# Designing a minibinder against a Bacillaceae protein

The target is a protein of unknown function from Bacillaceae.

Target sequence: MKIRITEGRGWYTDKVGEVFDVVGRWGSHKYIVNNNGDTENYFVSDGYCEIVDESNSEADAINSPQHYTNGRFETIEIIEEITKGYDNGYVSYCVGNALKYLARAPYKHGEPTEDLRKAAKYIEFAIEHLAKEGE

Starting minibinder: QLLAALDRYAQDDSPDIRRFARRVKRQFRNNGGNVEDAFEIFLNVSLQTDIDPEENKDFAIDIIAAIEEALAQ

Predicted structure:
């Protein structure tokens, strides 16, 4: 899959019209692109590009992110939407990680207990931090 | 302030914390070094990192405090 830059921002401020190979998704609203062989560390926001070639999308996990019932892309969208509701950055961070472990628990270790405990620990940290703010 | 905190944790005794800090720094710098993006980058790297929550606690507190301080300027 390929995208074309339609509006400049950050590292692609002067790259409008350039085309990049998509490697995957970053969060709910960015593409990871191949930038001169770096396939991990360069992102383009959805509103700043357009899809110009879908030739490689049929067999990989990014071809139907909105369709998957347990897809990683649906989880990240939910996490980002929920965490926006928290004003405190650390609390928001803890909630985001707790949501990740809750979503992962059925799949990661063949048994959900470890991930459920990690989620509970992050919820505990969030509550503890909120209690300190009340002081 | 944020880059200094990330550099400090890139030398942490925990190899998991070192790896986490270095990945956040690389993605932050490579994508423009804009503080407005820093929380999203930190959270998303954390979501891709499988680290003990207790081990991660001080790092997360310090980095998020550094992000919030930078945004207040």
């Amino acid at each position: 899959m390929k995208i074309r830059i339609t509006e400049g921002r950050g590292w692609y401020t002067d790259k409008v019209g350039e085309v990049f190979d998509v490697v995957g998704r970053w969060g709910s609203h960015k593409y990871i692109v191949n930038n001169n062989g770096d396939t991990e560390n360069y992102f383009v926001s959805d509103g700043y590009c357009e899809i110009v070639d879908e030739s490689n999308s049929e067999a990989d996990a990014i071809n139907s992110p909105q369709h998957y019932t347990n897809g990683r892309f649906e989880t990240i969208e939910i996490i980002e939407e929920i965490t926006k509701g928290y004003d405190n950055g650390y609390v928001s961070y803890c909630v985001g990680n707790a949501l990740k472990y809750l979503a992962r628990a059925p799949y990661k270790h063949g048994e959900p207990t470890e991930d459920l405990r990690k989620a509970a620990k992050y919820i505990e940290f969030a509550i503890e931090h909120l209690a300190k703010e009340g002081e | 302030q944020l880059l200094a905190a990330l550099d400090r944790y890139a030398q942490d005794d925990s190899p998991d914390i070192r790896r986490f800090a270095r990945r956040v720094k690389r993605q932050f710098r490579n994508n423009g070094g804009n503080v407005e993006d820093a929380f999203e980058i930190f959270l998303n790297v954390s979501l891709q990192t499988d680290i003990d929550p207790e081990e991660n606690k001080d790092f997360a507190i310090d980095i998020i405090a550094a992000i919030e301080e930078a945004l207040a300027q």

All structures and effects described here are predictions, and none rests on a binding measurement.

## Helix 3 and its neighbors

Trial 1 makes V45L in the binder's helix 3, and predicted affinity is essentially unchanged. Neither valine nor leucine holds a steady contact with the target, so the extra carbon seems to have little to offer. The parent sequence stays as it is.

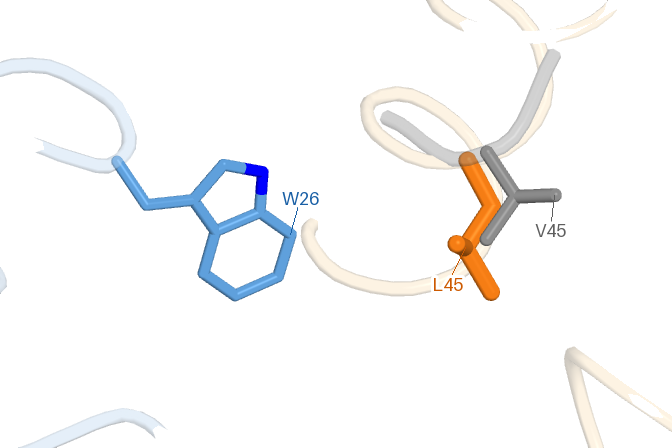
V45L beside target W26, with the old side chain gray, the new one orange and target residues blue, as in every close-up. Only one of the repeated predictions is pictured each time, with dashes for its possible hydrogen bonds; a bond that most other predictions lack is treated as absent in the text.

Trial 2 introduces N44H, and predicted affinity rises. The asparagine rests only against target W26. Histidine keeps that contact, reaches target G27 and I76, and hydrogen bonds to target E80. Its flat, polar ring probably suits a site that offers both nonpolar surface and a carboxylate. H44 enters the parent sequence.

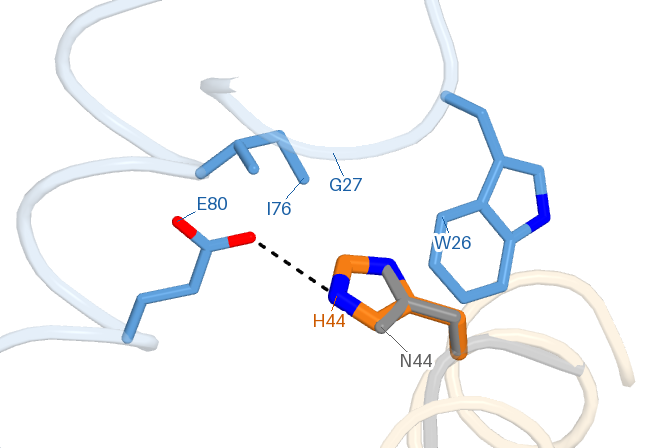
N44H with target W26, G27, I76 and E80.

In trial 3, I41K lowers predicted affinity. Isoleucine lies against target W26, whereas lysine finds no lasting partner, and helix 2 loses contacts with target N41 and F43. A flexible, charged side chain appears to be a poor substitute beside the tryptophan, and I41 is retained.

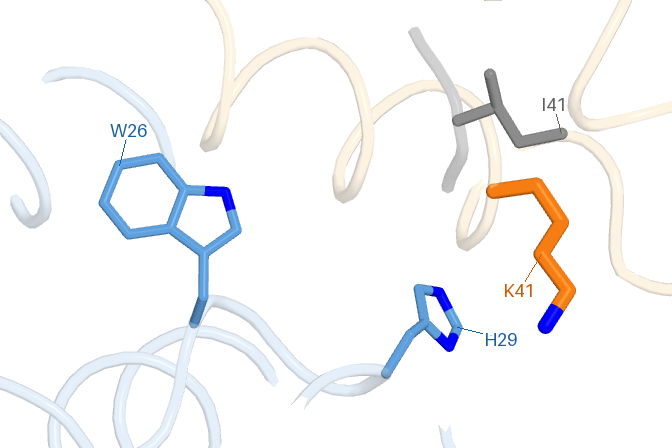
I41K with target W26 and H29.

The calculation disfavors L43I, the mutation in trial 4. Both isomers touch target Y93, so the contacts do not explain the difference. Isoleucine branches closer to the backbone and may fit this helix less comfortably. L43 stays.

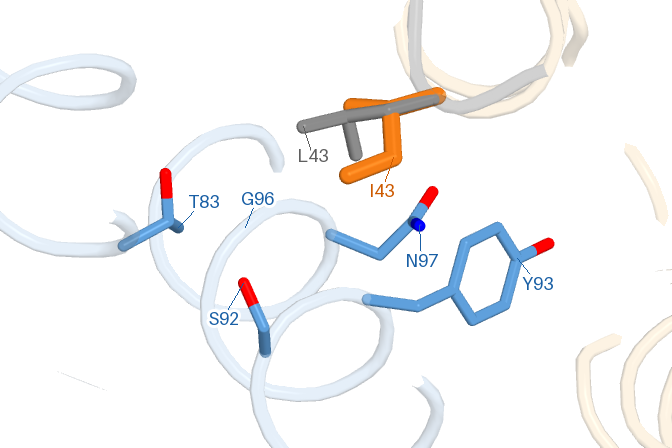
L43I with target T83, S92, Y93, G96 and N97.

Trial 5 combines F20E and Q27F in helix 2 with P53Q in helix 4, and the design is less likely to bind, by the model. E20 loses the phenylalanine's marginal contact with target Y93. F27 still meets target N41 and F43 but cannot make the glutamine's hydrogen bond to the backbone of target E40. Q53 adds contact with target F125 and a bond to the backbone of target K118. The cost cannot be assigned to one mutation, and none is kept.

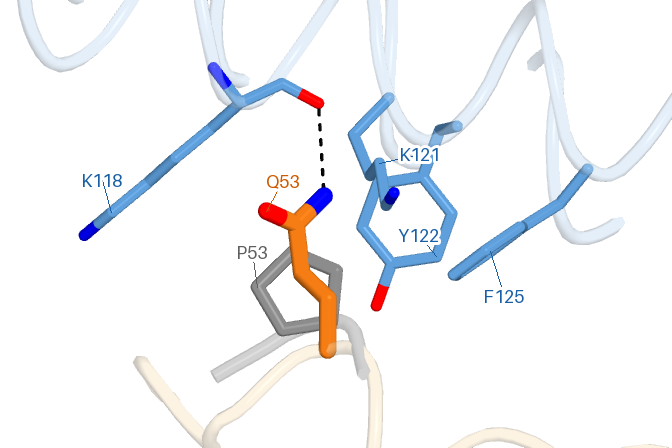
P53Q with target K118, K121, Y122 and F125.

With L47E in trial 6, predicted affinity falls sharply. The leucine in helix 3 nestles against target I79, N97 and K100 while its backbone hydrogen bonds to K100. Glutamate keeps only a contact with K100, and binder N31 loses two hydrogen bonds. Despite the nearby lysine, this site seems to call for nonpolar bulk, so the parent sequence keeps L47.

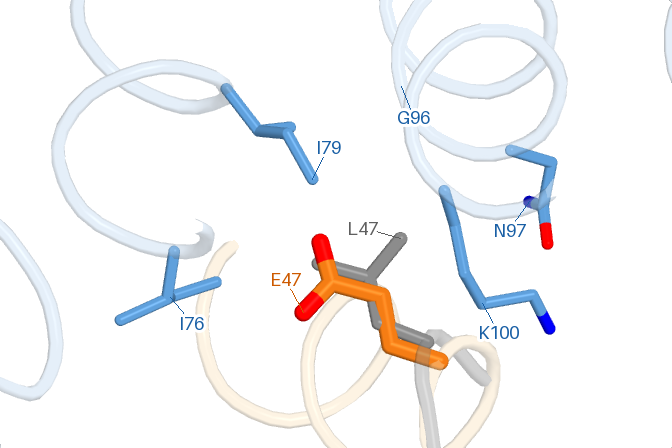
L47E with target I76, I79, G96, N97 and K100.

## The target's strand and helix surfaces

Trial 7 brings together Q27L, D50E and E54D, and predicted affinity increases. L27 gives up the bond to the backbone of target E40 but adds target W26 to its contacts with N41 and F43, plausibly a good aromatic setting for leucine. In the loop after helix 3, E50 preserves the salt bridges to target R104 and K118 while losing a hydrogen bond to Y101. D54 trades contact with target F125 for a salt bridge to K121. Their separate contributions are unknown, and all three join H44 in the parent sequence.

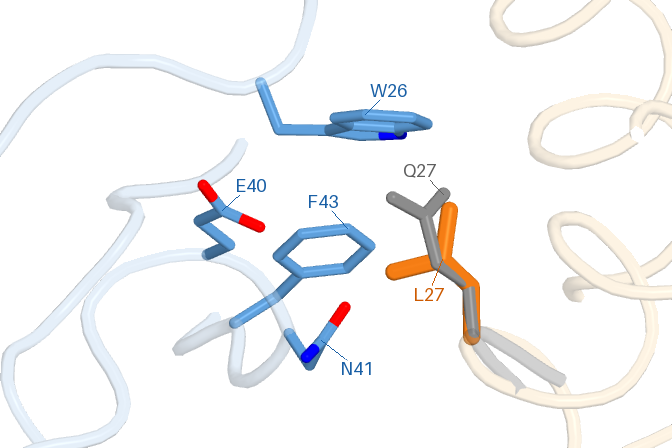
Q27L with target W26, E40, N41 and F43.

Trial 8, F42L, leaves predicted affinity about level. Leucine leans on target Y93 as phenylalanine does, suggesting that this helix 3 contact does not require an aromatic ring. The mutation is not adopted.

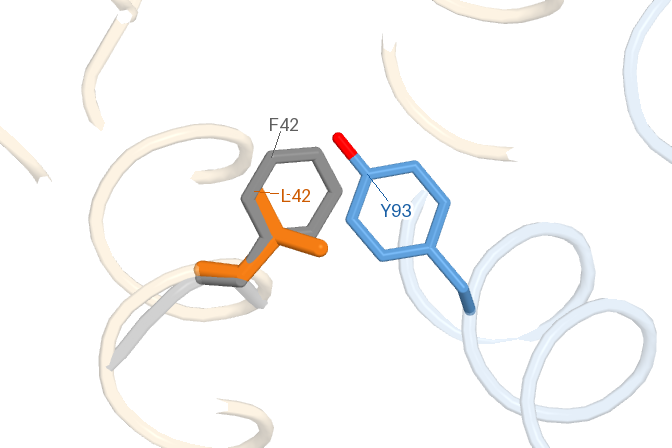
F42L with target Y93.

For E40Q, I41L and I61Y in trial 9, predicted affinity decreases. Q40 removes a like-charge pairing with target E80, but also the salt bridge to target K30 and a hydrogen bond to W26. L41 makes fuller contact with target W26, and Y61 in helix 4 extends from target Y90 to H129. The lost salt bridge may outweigh these additions, though no mutation is tested alone. The parent sequence is unchanged.

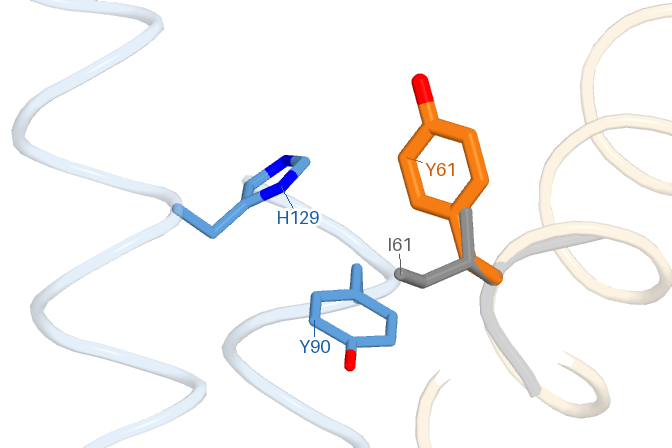
I61Y with target Y90 and H129.

Trial 10 alters helix 4 with P53S, D54Y and N56F, and the model sees little difference in affinity. S53 loses contact with target K118 and K121. Y54 replaces the salt bridge to target K121 with a hydrogen bond and lies against F125. F56 forfeits hydrogen bonds to target Y93 and Y122. Gains and losses may cancel, and the mutations are set aside.

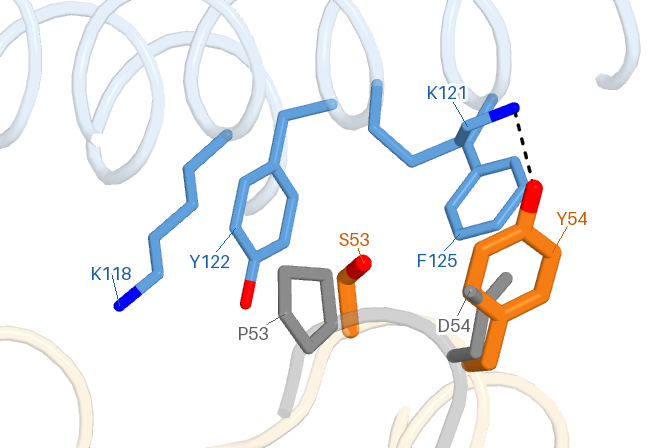
P53S and D54Y with target K118, K121, Y122 and F125.

Trial 11 makes N30E, E50K and I61F, and the design is far less likely to bind, by the model. E30 gains a hydrogen bond to target Y42, and F61 reaches target H129, but K50 loses both salt bridges to target R104 and K118. Placing a positive charge near two others is a likely cause, although binder L27 also loses its aromatic partners. Nothing is carried forward.

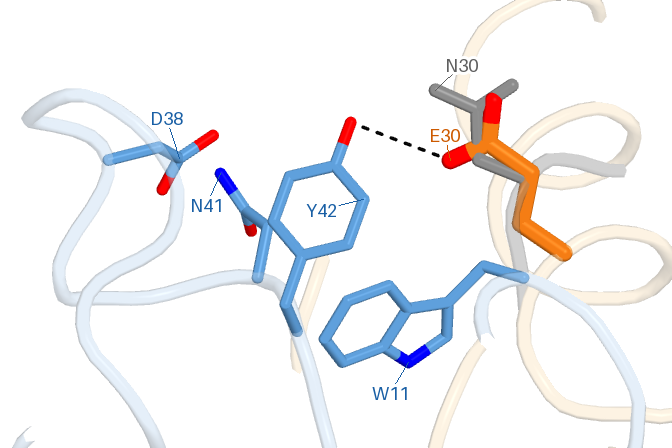
N30E with target W11, D38, N41 and Y42.

R23S, V45W and K57V, made together in trial 12, are disfavored by the calculation. S23 in helix 2 loses the arginine's hydrogen bond to target N41. W45 only grazes target W26, which valine contacts in the current parent sequence. V57 touches target Y90, Y122 and F125 but cannot form the lysine's salt bridge to E128. The missing polar interactions may be responsible, and all three mutations are dropped.

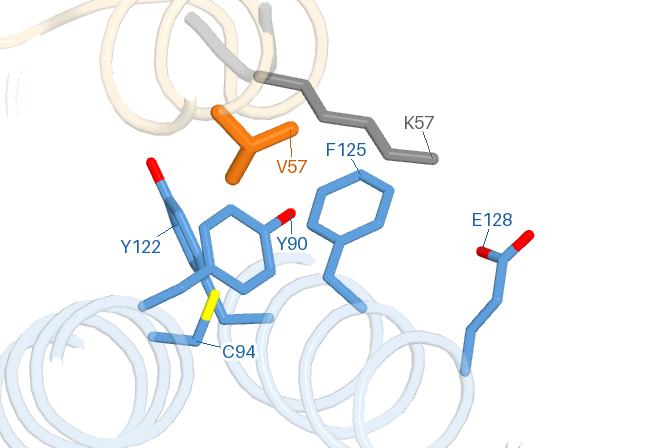
K57V with target Y90, C94, Y122, F125 and E128.

Predicted affinity holds roughly steady in trial 13, with D54V, N56M and I61L. V54 loses the salt bridge to target K121, M56 replaces two hydrogen bonds with nonpolar contact to target Y93, and L61 stays against target Y90. As in trial 10, the polar contacts at binder positions 54 and 56 appear replaceable. The parent sequence remains the same.

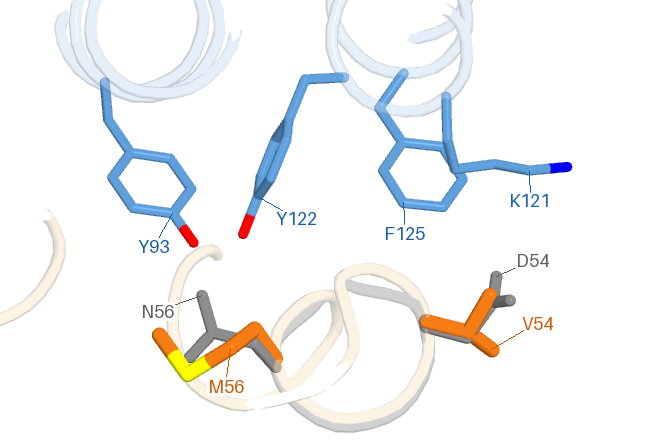
N56M and D54V with target Y93, K121, Y122 and F125.

## The end of helix 2 and the adjoining loop

Trial 14 tests N31T, N34E and N56V, and predicted affinity falls. Binder N31 hydrogen bonds to target W11 and to the backbone of target N41 and F43, whereas threonine merely touches F43. E34 contacts target R9 without forming a salt bridge, and V56 loses its bonds to the two target tyrosines. Since position 56 accepts other nonpolar residues, the N31 network is the stronger suspect. The set is discarded.

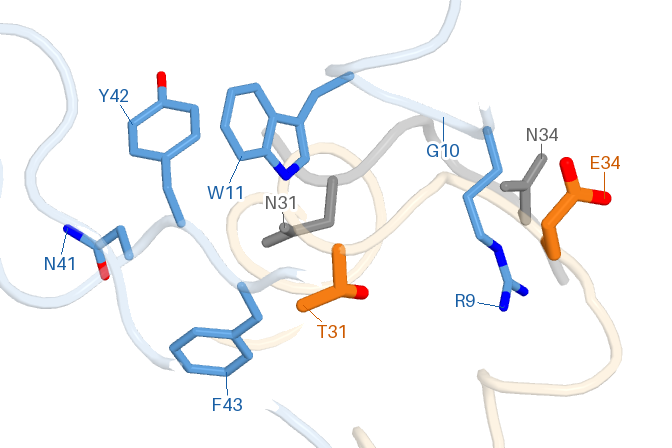
N31T and N34E with target R9, G10, W11, N41, Y42 and F43.

In trial 15, N31M, T49L and K57Y produce a large fall in predicted affinity. M31 touches target W26, K30 and F43 but makes none of the asparagine's hydrogen bonds. L49 preserves the backbone bond to target K100, while Y57 gains target Y90 and loses the salt bridge to E128. The result again suggests that N31 and K57 matter, without separating them. None of these mutations is retained.

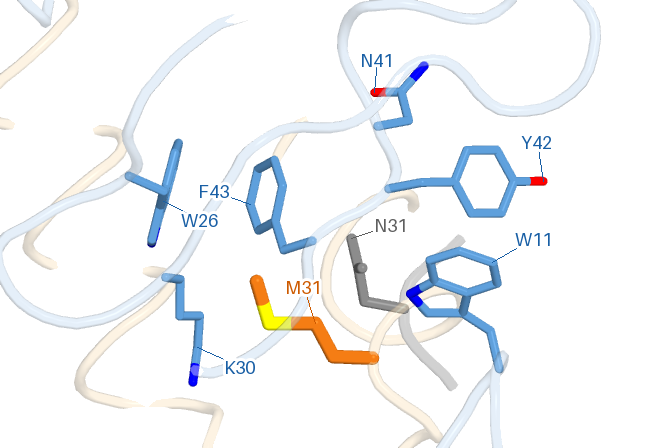
N31M with target W11, W26, K30, N41, Y42 and F43.

Trial 16 makes N34L alone, and predicted affinity rises. The asparagine in this loop only brushes target R9 and G10, while leucine settles against both. It probably covers the nonpolar part of the arginine and the exposed backbone at the glycine. L34 joins the parent sequence.

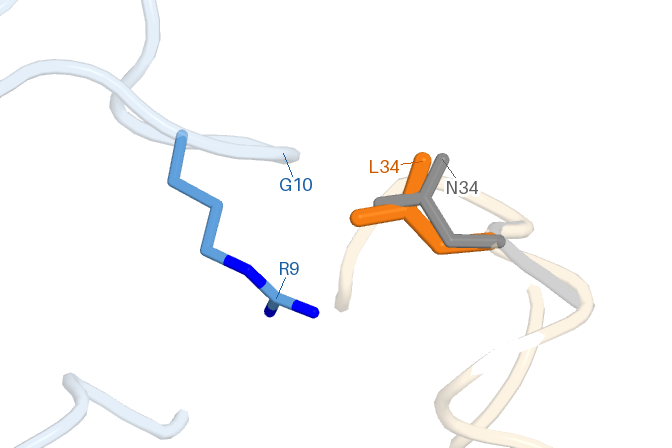
N34L with target R9 and G10.

## The interface as a whole

The best design carries Q27L, N34L, N44H, D50E and E54D. By the model, it is far more likely to bind than the starting design, and its interface is predicted with confidence.

Final minibinder: QLLAALDRYAQDDSPDIRRFARRVKRLFRNNGGLVEDAFEIFLHVSLQTEIDPDENKDFAIDIIAAIEEALAQ

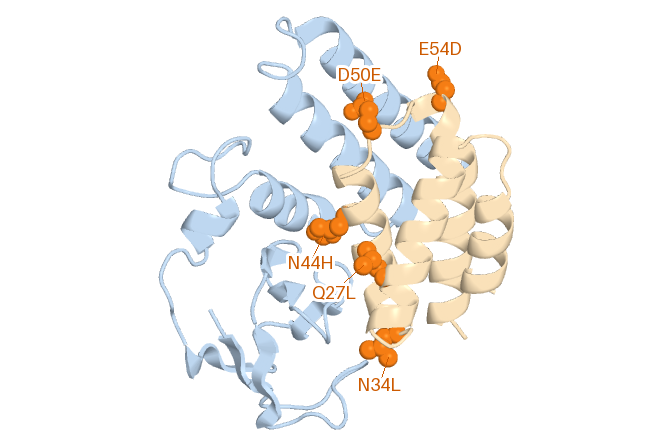
The final complex, with the target pale blue, the binder pale orange and side chains that differ from the start shown as orange spheres.

The predictions favor leucine at binder position 47 against target I79, N97 and K100, leucine at 43 beside target Y93, and isoleucine at 41 near target W26. They also favor a histidine at 44 that spans target W26, I76 and E80, and leucine at 34 over target R9 and G10.

Evidence from combined mutations is less certain. It supports leucine at 27 against target W26 and F43, asparagine at 31 for its hydrogen bonds, and complementary charges: acids at 40 and 50 facing target K30 and the R104/K118 pair, and lysine at 57 facing target E128. Binder positions 42, 54 and 56 appear more tolerant.

The calculations argue against glutamate at 47, lysine at 41 and isoleucine at 43. More tentatively, they warn against a positive charge at 50 and against trading the polar interactions of N31 or K57 for nonpolar contact.